Designing an antibody Fv against Xylella fastidiosa UPF0102 protein Xfasm12_1748

The target sequence: MLNRRDCGAAVEVAARRHLERAGLRWLASNVCFRGGELDLVMYDVMSVVFVEVRYRQQESHGSAAQSVDRRKRRKLVMAAQLFLQRHPFLAQVPCRFDVVEGAGRPLQLHWIRDAFRLDDC

The starting Fv: VH: QVQLQQSGPRLVRPSQTLSLTCAISGDSVSRDHIQWSWIRQSPSRGLEWLGRTYYSAKWRNDYAVSVKSRITVNPDTSRNQFTLQLNSVTPEDTALYYCARGLERETELSPAFAYWGQGTLVTVSS VL: QSALTQPASVSGSPGQSITISCTGTSSDSKRSGNVSWYQQHPDKAPKVLLYEVSKRPSGVSSRFSGSKSGNTASLTISGLQAEDQADYHCSSPASIDTIVFGGGTKLTVL

A model of the two together, with the target as the first chain:
């Protein structure tokens, strides 16, 4: 049985593979910066896609994807900007932010494309 | 301890195919997101990355533009090895060839080649 | 042509510090990215010294350090020793799917 950390890691691996099967290319996982972390960075037909991966516990109500709050979005945007500075060949490529929510047993994934934009902060 | 052992012919005639093999011990060629590369070295061009194979939801290949039309890098999971095939060789392909494994990391955008084979000097001449 | 420029040679005396540069082109698509550094003694395979600009793998001496300013990465070797006489190579991603090496630098320890 997975603990919370192992469950989160398993959801992140599943999310990556789901997106890869959908045609996206994996660039990075769990990229840490001062003040923020990027769960998953993908590439989709000339776009860099920053993916927040979330796990909804069985007892949870509704969709947690709707609750990426403004403070979290700011941290994600800052981390994304630092990532792009580190990889200048991506500087001219458009980017977007997606959410993948995992829930249930067996694990079900819900992919929300373009969940927010850089200017939503 | 990861070890890479190279094998293959050291003399190849022009227009033929250069084929090299890299056998892996202490790791699996199919290990998720681990990159397996071929790199060559010559006095005139220094180190030159040629291409890689790796598993990431499916088998993937990336090749240097300079050789992309002529190169194939293939995994062999049953023998735990990967191969280089370089078609239509010329004397310009004479070089010391290395296989290499990337460092285990959480990004594909900054591979560091932490493990290297012993090198195979391949001469292309008639 | 190489997208990463290194000096052809550098030299120093035992105990001194030296720095080797690795400079990408000025275009955004060809700037140096996360640079790694390799030491290569004659007739030996390269050995990684640094990755992600400044990170040192286990077993590599703290005399080797790295930095990056703008489009130039630097390898600094402090307390030069005779064994440091070797070729030094930098490497960087050139795109999402390609990797390039610098031309190499021969370090002579006088």
């Amino acid at each position: 049985m997975l603990n919370r950390r192992d469950c989160g890691a398993a959801v992140e691996v599943a999310a990556r593979r789901h997106l890869e099967r959908a045609g996206l290319r994996w660039l990075a996982s769990n990229v840490c910066f001062r003040g923020g972390e990027l769960d998953l960075v993908m590439y989709d037909v000339m776009s860099v896609v920053f993916v927040e991966v979330r796990y909804r516990q069985q007892e949870s109500h509704g969709s947690a994807a709707q609750s990426v709050d403004r403070r979290k979005r700011r941290k994600l945007v800052m981390a994304a900007q630092l990532f792009l500075q580190r990889h200048p060949f991506l500087a001219q490529v458009p980017c977007r932010f997606d959410v993948v929510e995992g829930a249930g047993r067996p694990l079900q994934l819900h992919w929300i494309r373009d969940a927010f934009r850089l200017d939503d902060c | 301890q990861v070890q890479l052992q190279q094998s293959g012919p050291r003399l190849v005639r022009p227009s033929q195919t250069l084929s090299l093999t890299c056998a892996i011990s202490g790791d699996s060629v199919s290990r998720d997101h681990i990159q397996w590369s071929w790199i060559r070295q010559s006095p005139s061009r220094g180190l030159e990355w040629l291409g890689r194979t790796y598993y990431s939801a499916k088998w993937r290949n990336d090749y240097a533009v300079s050789v992309k039309s002529r190169i194939t890098v293939n995994p062999d999971t049953s023998r735990n090895q990967f191969t280089l095939q370089l078609n239509s060789v010329t004397p310009e392909d004479t070089a010391l060839y290395y296989c290499a494994r990337g460092l285990e990391r959480e990004t594909e955008l900054s591979p560091a080649f932490a493990y290297w084979g012993q090198g195979t000097l391949v001469t292309v001449s008639s | 042509q190489s997208a990463l420029t290194q000096p052809a040679s550098v030299s120093g005396s035992p105990g001194q510090s030296i720095t080797i540069s690795c400079t990408g082109t000025s275009s955004d698509s060809k700037r140096s990215g996360n640079v790694s550094w390799y030491q290569q003694h004659p007739d030996k395979a390269p050995k990684v010294l640094l990755y992600e600009v400044s990170k040192r793998p286990s077993g590599v001496s703290s005399r080797f350090s790295g930095s990056k300013s703008g489009n130039t990465a630097s390898l600094t070797i402090s307390g030069l020793q005779a064994e440091d006489q070797a070729d030094y190579h930098c490497s960087s991603p050139a795109s999402i799917d390609t990797i390039v090496f610098g031309g190499g630098t021969k370090l002579t320890v006088l």

Binder residues carry HC (heavy chain) or LC (light chain) and are numbered sequentially along each chain; unprefixed residues are the target's. All structures and binding outcomes here are computational estimates, and none has been measured.

The site spans a charged helix (R16, R17, E20, R21), a strand running from R25 to V31, and a largely hydrophobic patch where L27 joins Y43, F83, H87, P88, F89 and L90. The starting Fv, our first running best, faces the helix with CDR-H1 and CDR-H2, follows the strand with CDR-H3, and covers the patch with CDR-H3 and CDR-L3.

Problem. How would S to T at HC position 56, D to N at LC position 28 and I to W at LC position 96 change the interaction?

Solution. They are predicted to weaken it greatly. HC S56 normally hydrogen-bonds to E20, LC I96 rests against L27, Y43 and F89, and LC D28 has no lasting contact. The variant cannot be placed reliably. Tryptophan may crowd the patch, but no swap is isolated. We keep the start.

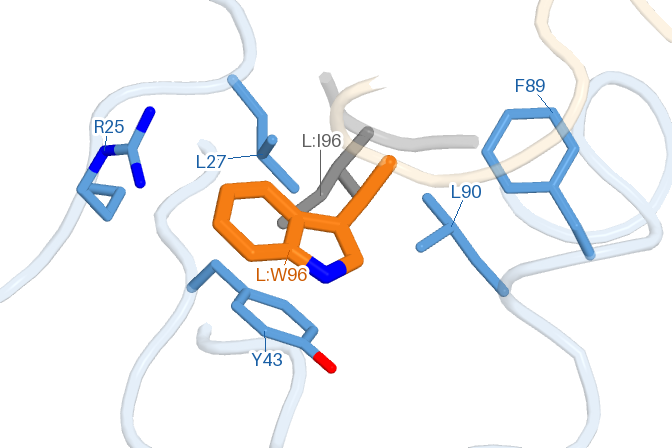
I to W at LC position 96, old side chain gray and new orange, with target R25, L27, Y43, F89 and L90 in blue. In every panel, a dashed line is a polar contact in that particular model; only those that persist from model to model count as bonds in the text.

Problem. Is A to Y at HC position 57, with E to H at HC position 106, bad news for binding?

Solution. Yes, predicted binding suffers. In the running best, HC A57 touches E20 and HC E106 pairs its backbone with that of S29. Without a dependable model of the new complex, we cannot say which swap hurts.

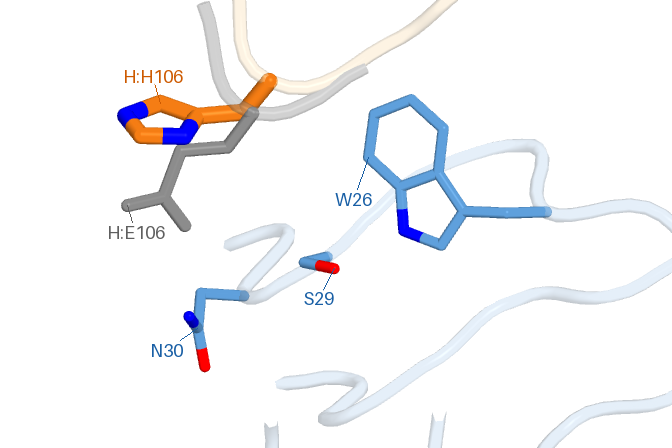
E to H at HC position 106, with target W26, S29 and N30.

Problem. Can you tell me whether binding gets worse or better with S to V at LC position 95?

Solution. Far worse, by prediction. LC S95 only grazes F89, yet valine leaves the Fv without a convincing placement. Perhaps CDR-L3 needs a small or polar residue here; the contacts do not explain so large a loss.

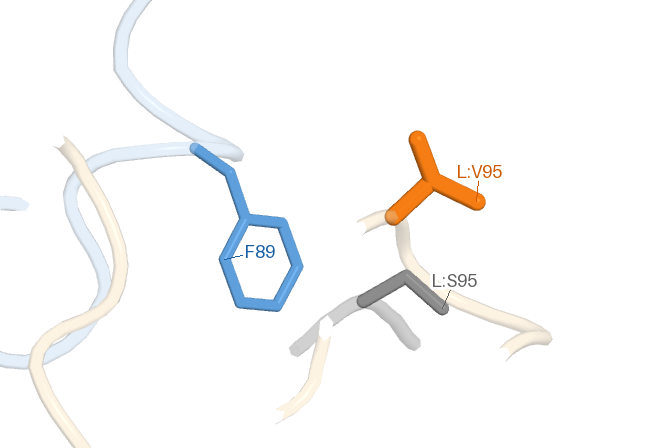
S to V at LC position 95, with target F89.

Problem. What is the expected effect of E to A at HC position 108?

Solution. Positive. Alanine keeps glutamate's backbone hydrogen bond to L27 and its contact with W26, and also settles against L27. A small nonpolar group probably suits these neighbours better than a charge. This variant becomes the running best.

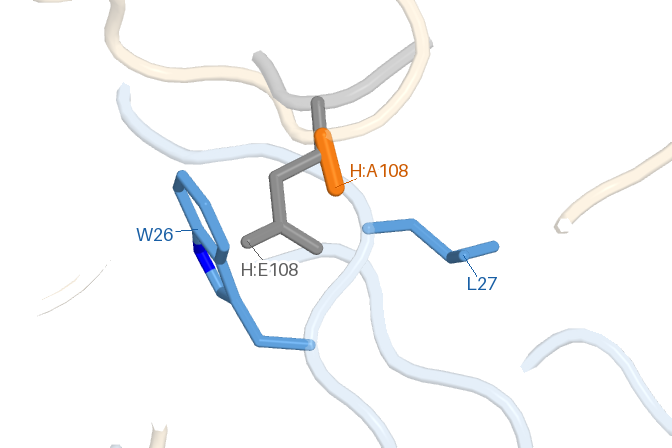
E to A at HC position 108, with target W26 and L27.

Problem. Does T to F at HC position 107, with D to Y at LC position 97, weaken or strengthen binding?

Solution. It weakens modelled binding. HC F107 still meets A28 and reaches L27, F83 and H87, but gives up threonine's hydrogen bond to the L27 backbone. LC Y97 leans on R25, which aspartate hardly reaches. Meanwhile HC L109 loses H87, LC R31 loses P88 and LC I96 loses L27, so the added bulk may displace existing packing.

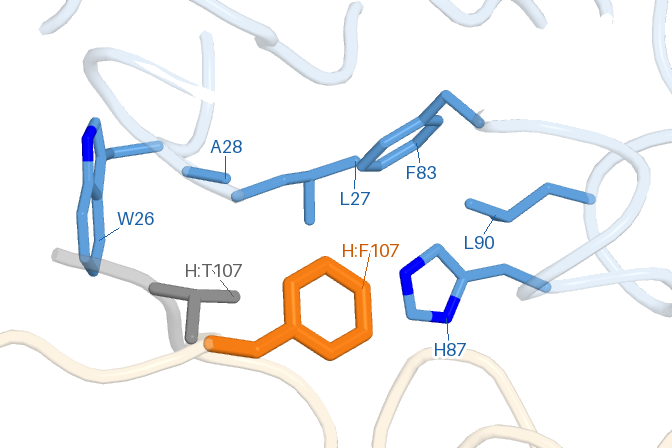
T to F at HC position 107, with target L27, A28, F83 and H87.

Problem. Does the Fv bind better with I to F at LC position 96?

Solution. No, it is predicted to bind worse. Isoleucine contacts L27 and Y43, whereas phenylalanine contacts R25 and Y43. The flat ring apparently fits less well beside L27.

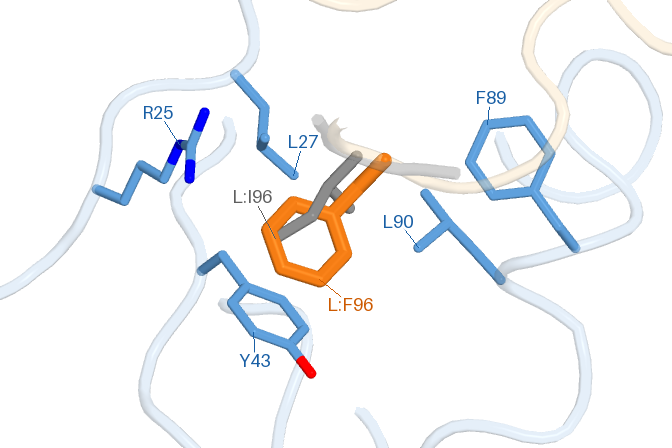
I to F at LC position 96, with target R25, L27 and Y43.

Problem. How would G to T at HC position 102 change the interaction?

Solution. Little change is expected. Neither residue makes sustained contact with the target, and we keep glycine.

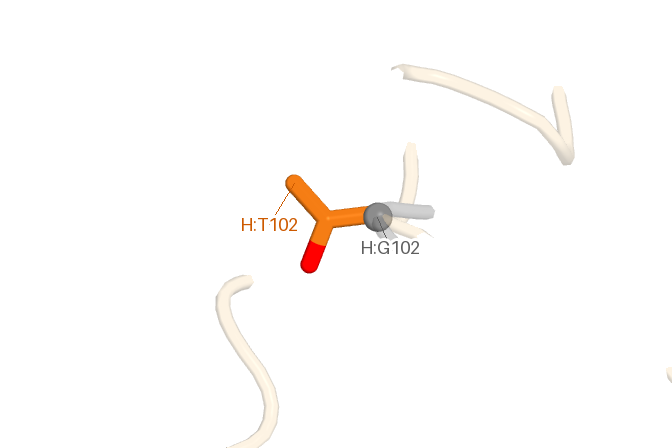
G to T at HC position 102, with no target residue near enough to draw.

Problem. Is D to N at LC position 28, on its own, bad news?

Solution. No, the prediction is neutral. Aspartate has no stable partner; asparagine just brushes P88, F89 and Q92, while HC A108 loses its packing against L27. We leave this swap behind, though it suggests that the other swaps caused the first variant's loss.

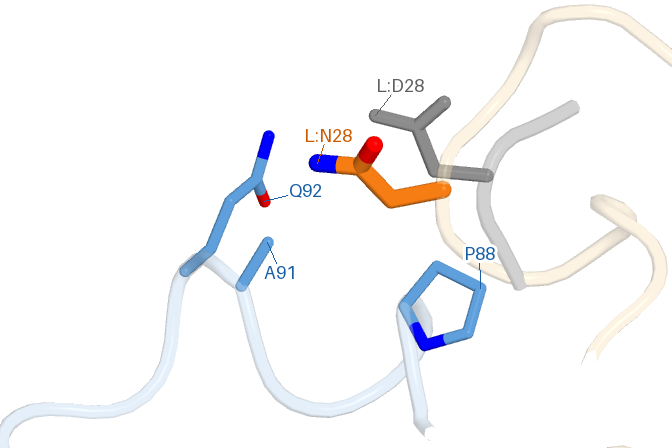
D to N at LC position 28, with target P88, A91 and Q92.

Problem. Does binding get worse or better with S to L at HC position 56, L to T at HC position 109 and I to L at LC position 96?

Solution. Much worse, as computed, and no trustworthy pose emerges. Leucine cannot reproduce the hydrogen bond from the HC S56 side chain to E20. Threonine offers L27 and H87 less hydrophobic surface than HC L109, and the LC swap reshapes the side chain facing L27 and Y43. Any of these could contribute.

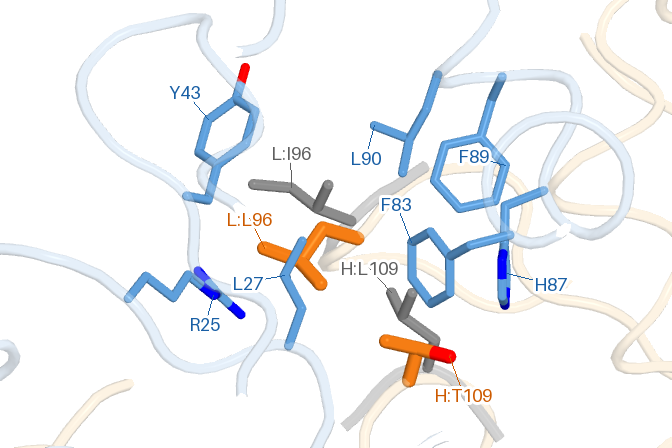
I to L at LC position 96 and L to T at HC position 109, laid onto the earlier pose, with target L27, Y43, H87 and F89.

Problem. What is the predicted effect of D to Q at HC position 32?

Solution. Negative. Aspartate forms salt bridges with R16 and R17, while neutral glutamine merely skims E20. LC D97 gains a salt bridge to R25, but HC A108 loses packing against L27, and LC R31 against P88. The missing negative charge is the likely cause.

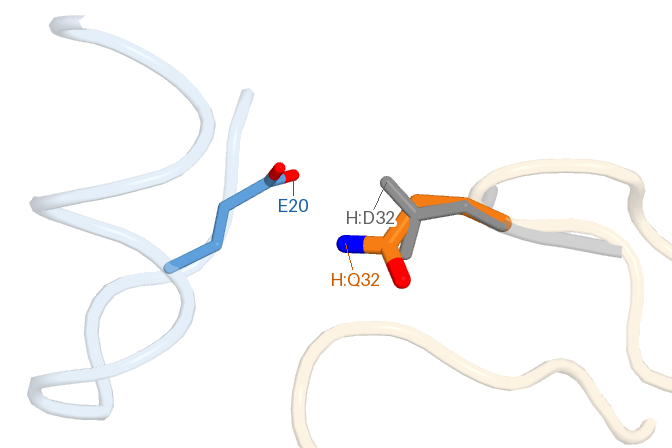
D to Q at HC position 32, the old binder laid onto the new pose, with target E20.

Problem. Does A to V at HC position 57, with R to Y at HC position 60, weaken or strengthen binding?

Solution. It strengthens predicted binding. Where alanine touches only E20, HC V57 spans R17, E20 and R21. HC R60 scarcely reaches L24 and R25, whereas tyrosine lies against R25 and removes a positive charge near it. Either swap may help, and both join HC A108 in the running best.

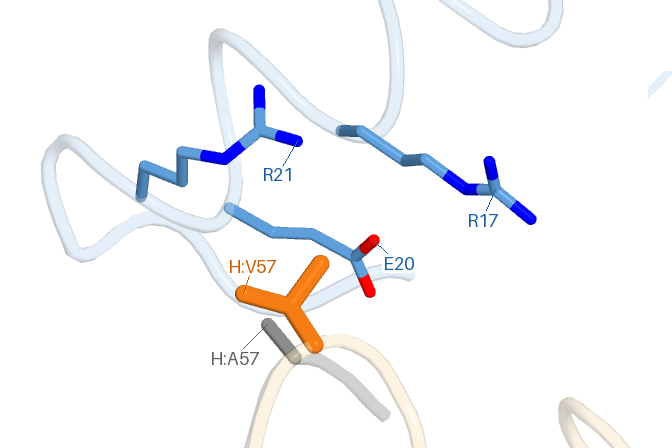
A to V at HC position 57, with target R17, E20 and R21.

Problem. Does the Fv bind better with T to W at HC position 107 and N to Q at LC position 34?

Solution. No, worse in the model. Tryptophan forfeits threonine's bond to the L27 backbone and its contact with A28, finding no lasting replacement, and HC H33 stops packing against R16. Both residues at LC position 34 touch H87, so suspicion falls on tryptophan, without proof.

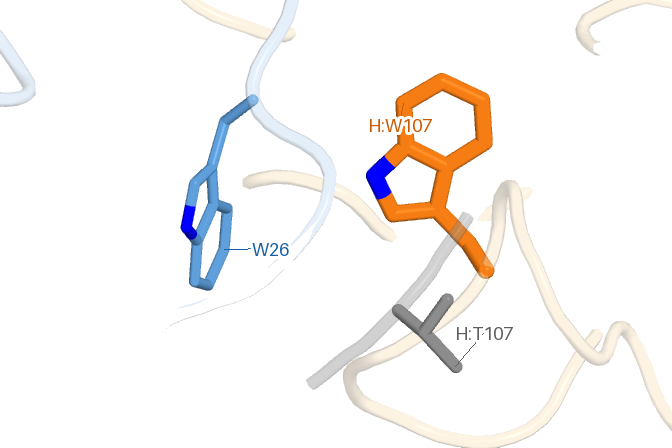
T to W at HC position 107, the old binder laid onto the new pose, with target W26.

Problem. How would T to S at HC position 107, K to V at LC position 30 and I to L at LC position 96 change the interaction?

Solution. They are expected to weaken it. HC S107 preserves the L27 hydrogen bond and the A28 contact. LC L96 keeps L27 and Y43 and adds L90. LC V30, however, loses lysine's contact with P88. That may matter, but we cannot separate it from subtler changes in fit.

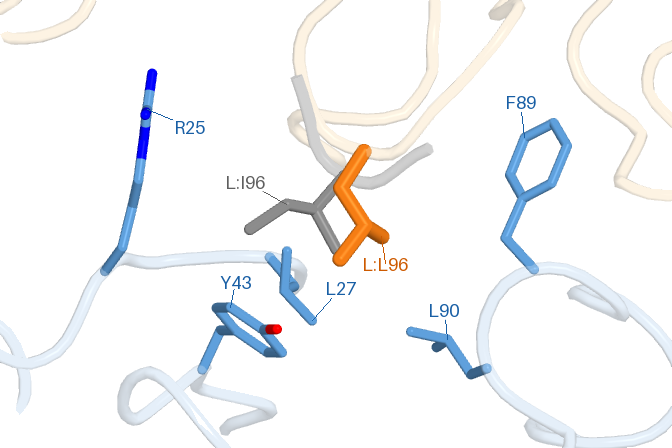
I to L at LC position 96, with target L27, Y43 and L90.

Problem. Is it bad news to combine H to Y at HC position 33, Y to H at HC position 54 and E to N at HC position 106?

Solution. No, good news: predicted binding rises. HC Y33 retains histidine's hydrogen bond to R16 and packing against R16 and W26, and adds both kinds of contact with E20. HC N106 keeps the backbone pairing with S29 and adds hydrogen bonds to the S29 and N30 backbone. These gains seem to outweigh the losses at R25, where HC H54 lacks tyrosine's hydrogen bond and HC Y60 no longer packs. All three swaps go forward together.

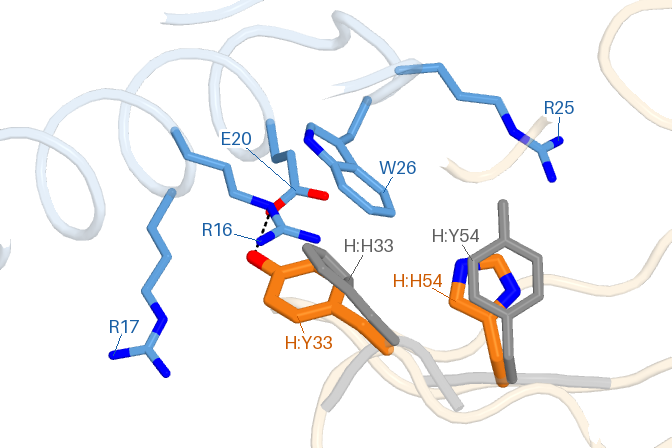
H to Y at HC position 33 and Y to H at HC position 54, with target R16, E20, R25 and W26.

This variant is the overall best, predicted to bind far better than the start. It carries HC Y33, H54, V57, Y60, N106 and A108, with the light chain unchanged.

Its sequence: VH: QVQLQQSGPRLVRPSQTLSLTCAISGDSVSRDYIQWSWIRQSPSRGLEWLGRTHYSVKWYNDYAVSVKSRITVNPDTSRNQFTLQLNSVTPEDTALYYCARGLERNTALSPAFAYWGQGTLVTVSS VL: QSALTQPASVSGSPGQSITISCTGTSSDSKRSGNVSWYQQHPDKAPKVLLYEVSKRPSGVSSRFSGSKSGNTASLTISGLQAEDQADYHCSSPASIDTIVFGGGTKLTVL

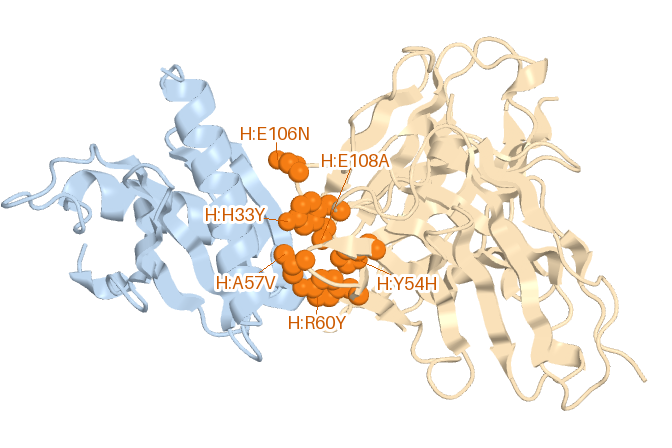
The final complex, target pale blue and binder pale orange, with side chains that differ from the start as orange spheres.

So what does this target want? At the helix, the predictions favor a negative charge at HC 32 and, with less separate evidence, tyrosine at HC 33 bridging R16 and E20, serine at HC 56 bonding to E20, and a compact hydrophobe at HC 57. Along the strand, they favor a backbone-paired CDR-H3 with asparagine at HC 106, threonine at HC 107 and, most clearly, small nonpolar alanine at HC 108, while HC D62 retains its salt bridge to R25. At the patch, they favor keeping aliphatic HC L109 and LC I96.

The predictions argue against glutamine at HC 32, valine at LC 95 and an aromatic ring at LC 96. Large rings at HC 107 also look unfavorable, although they appear only alongside other swaps.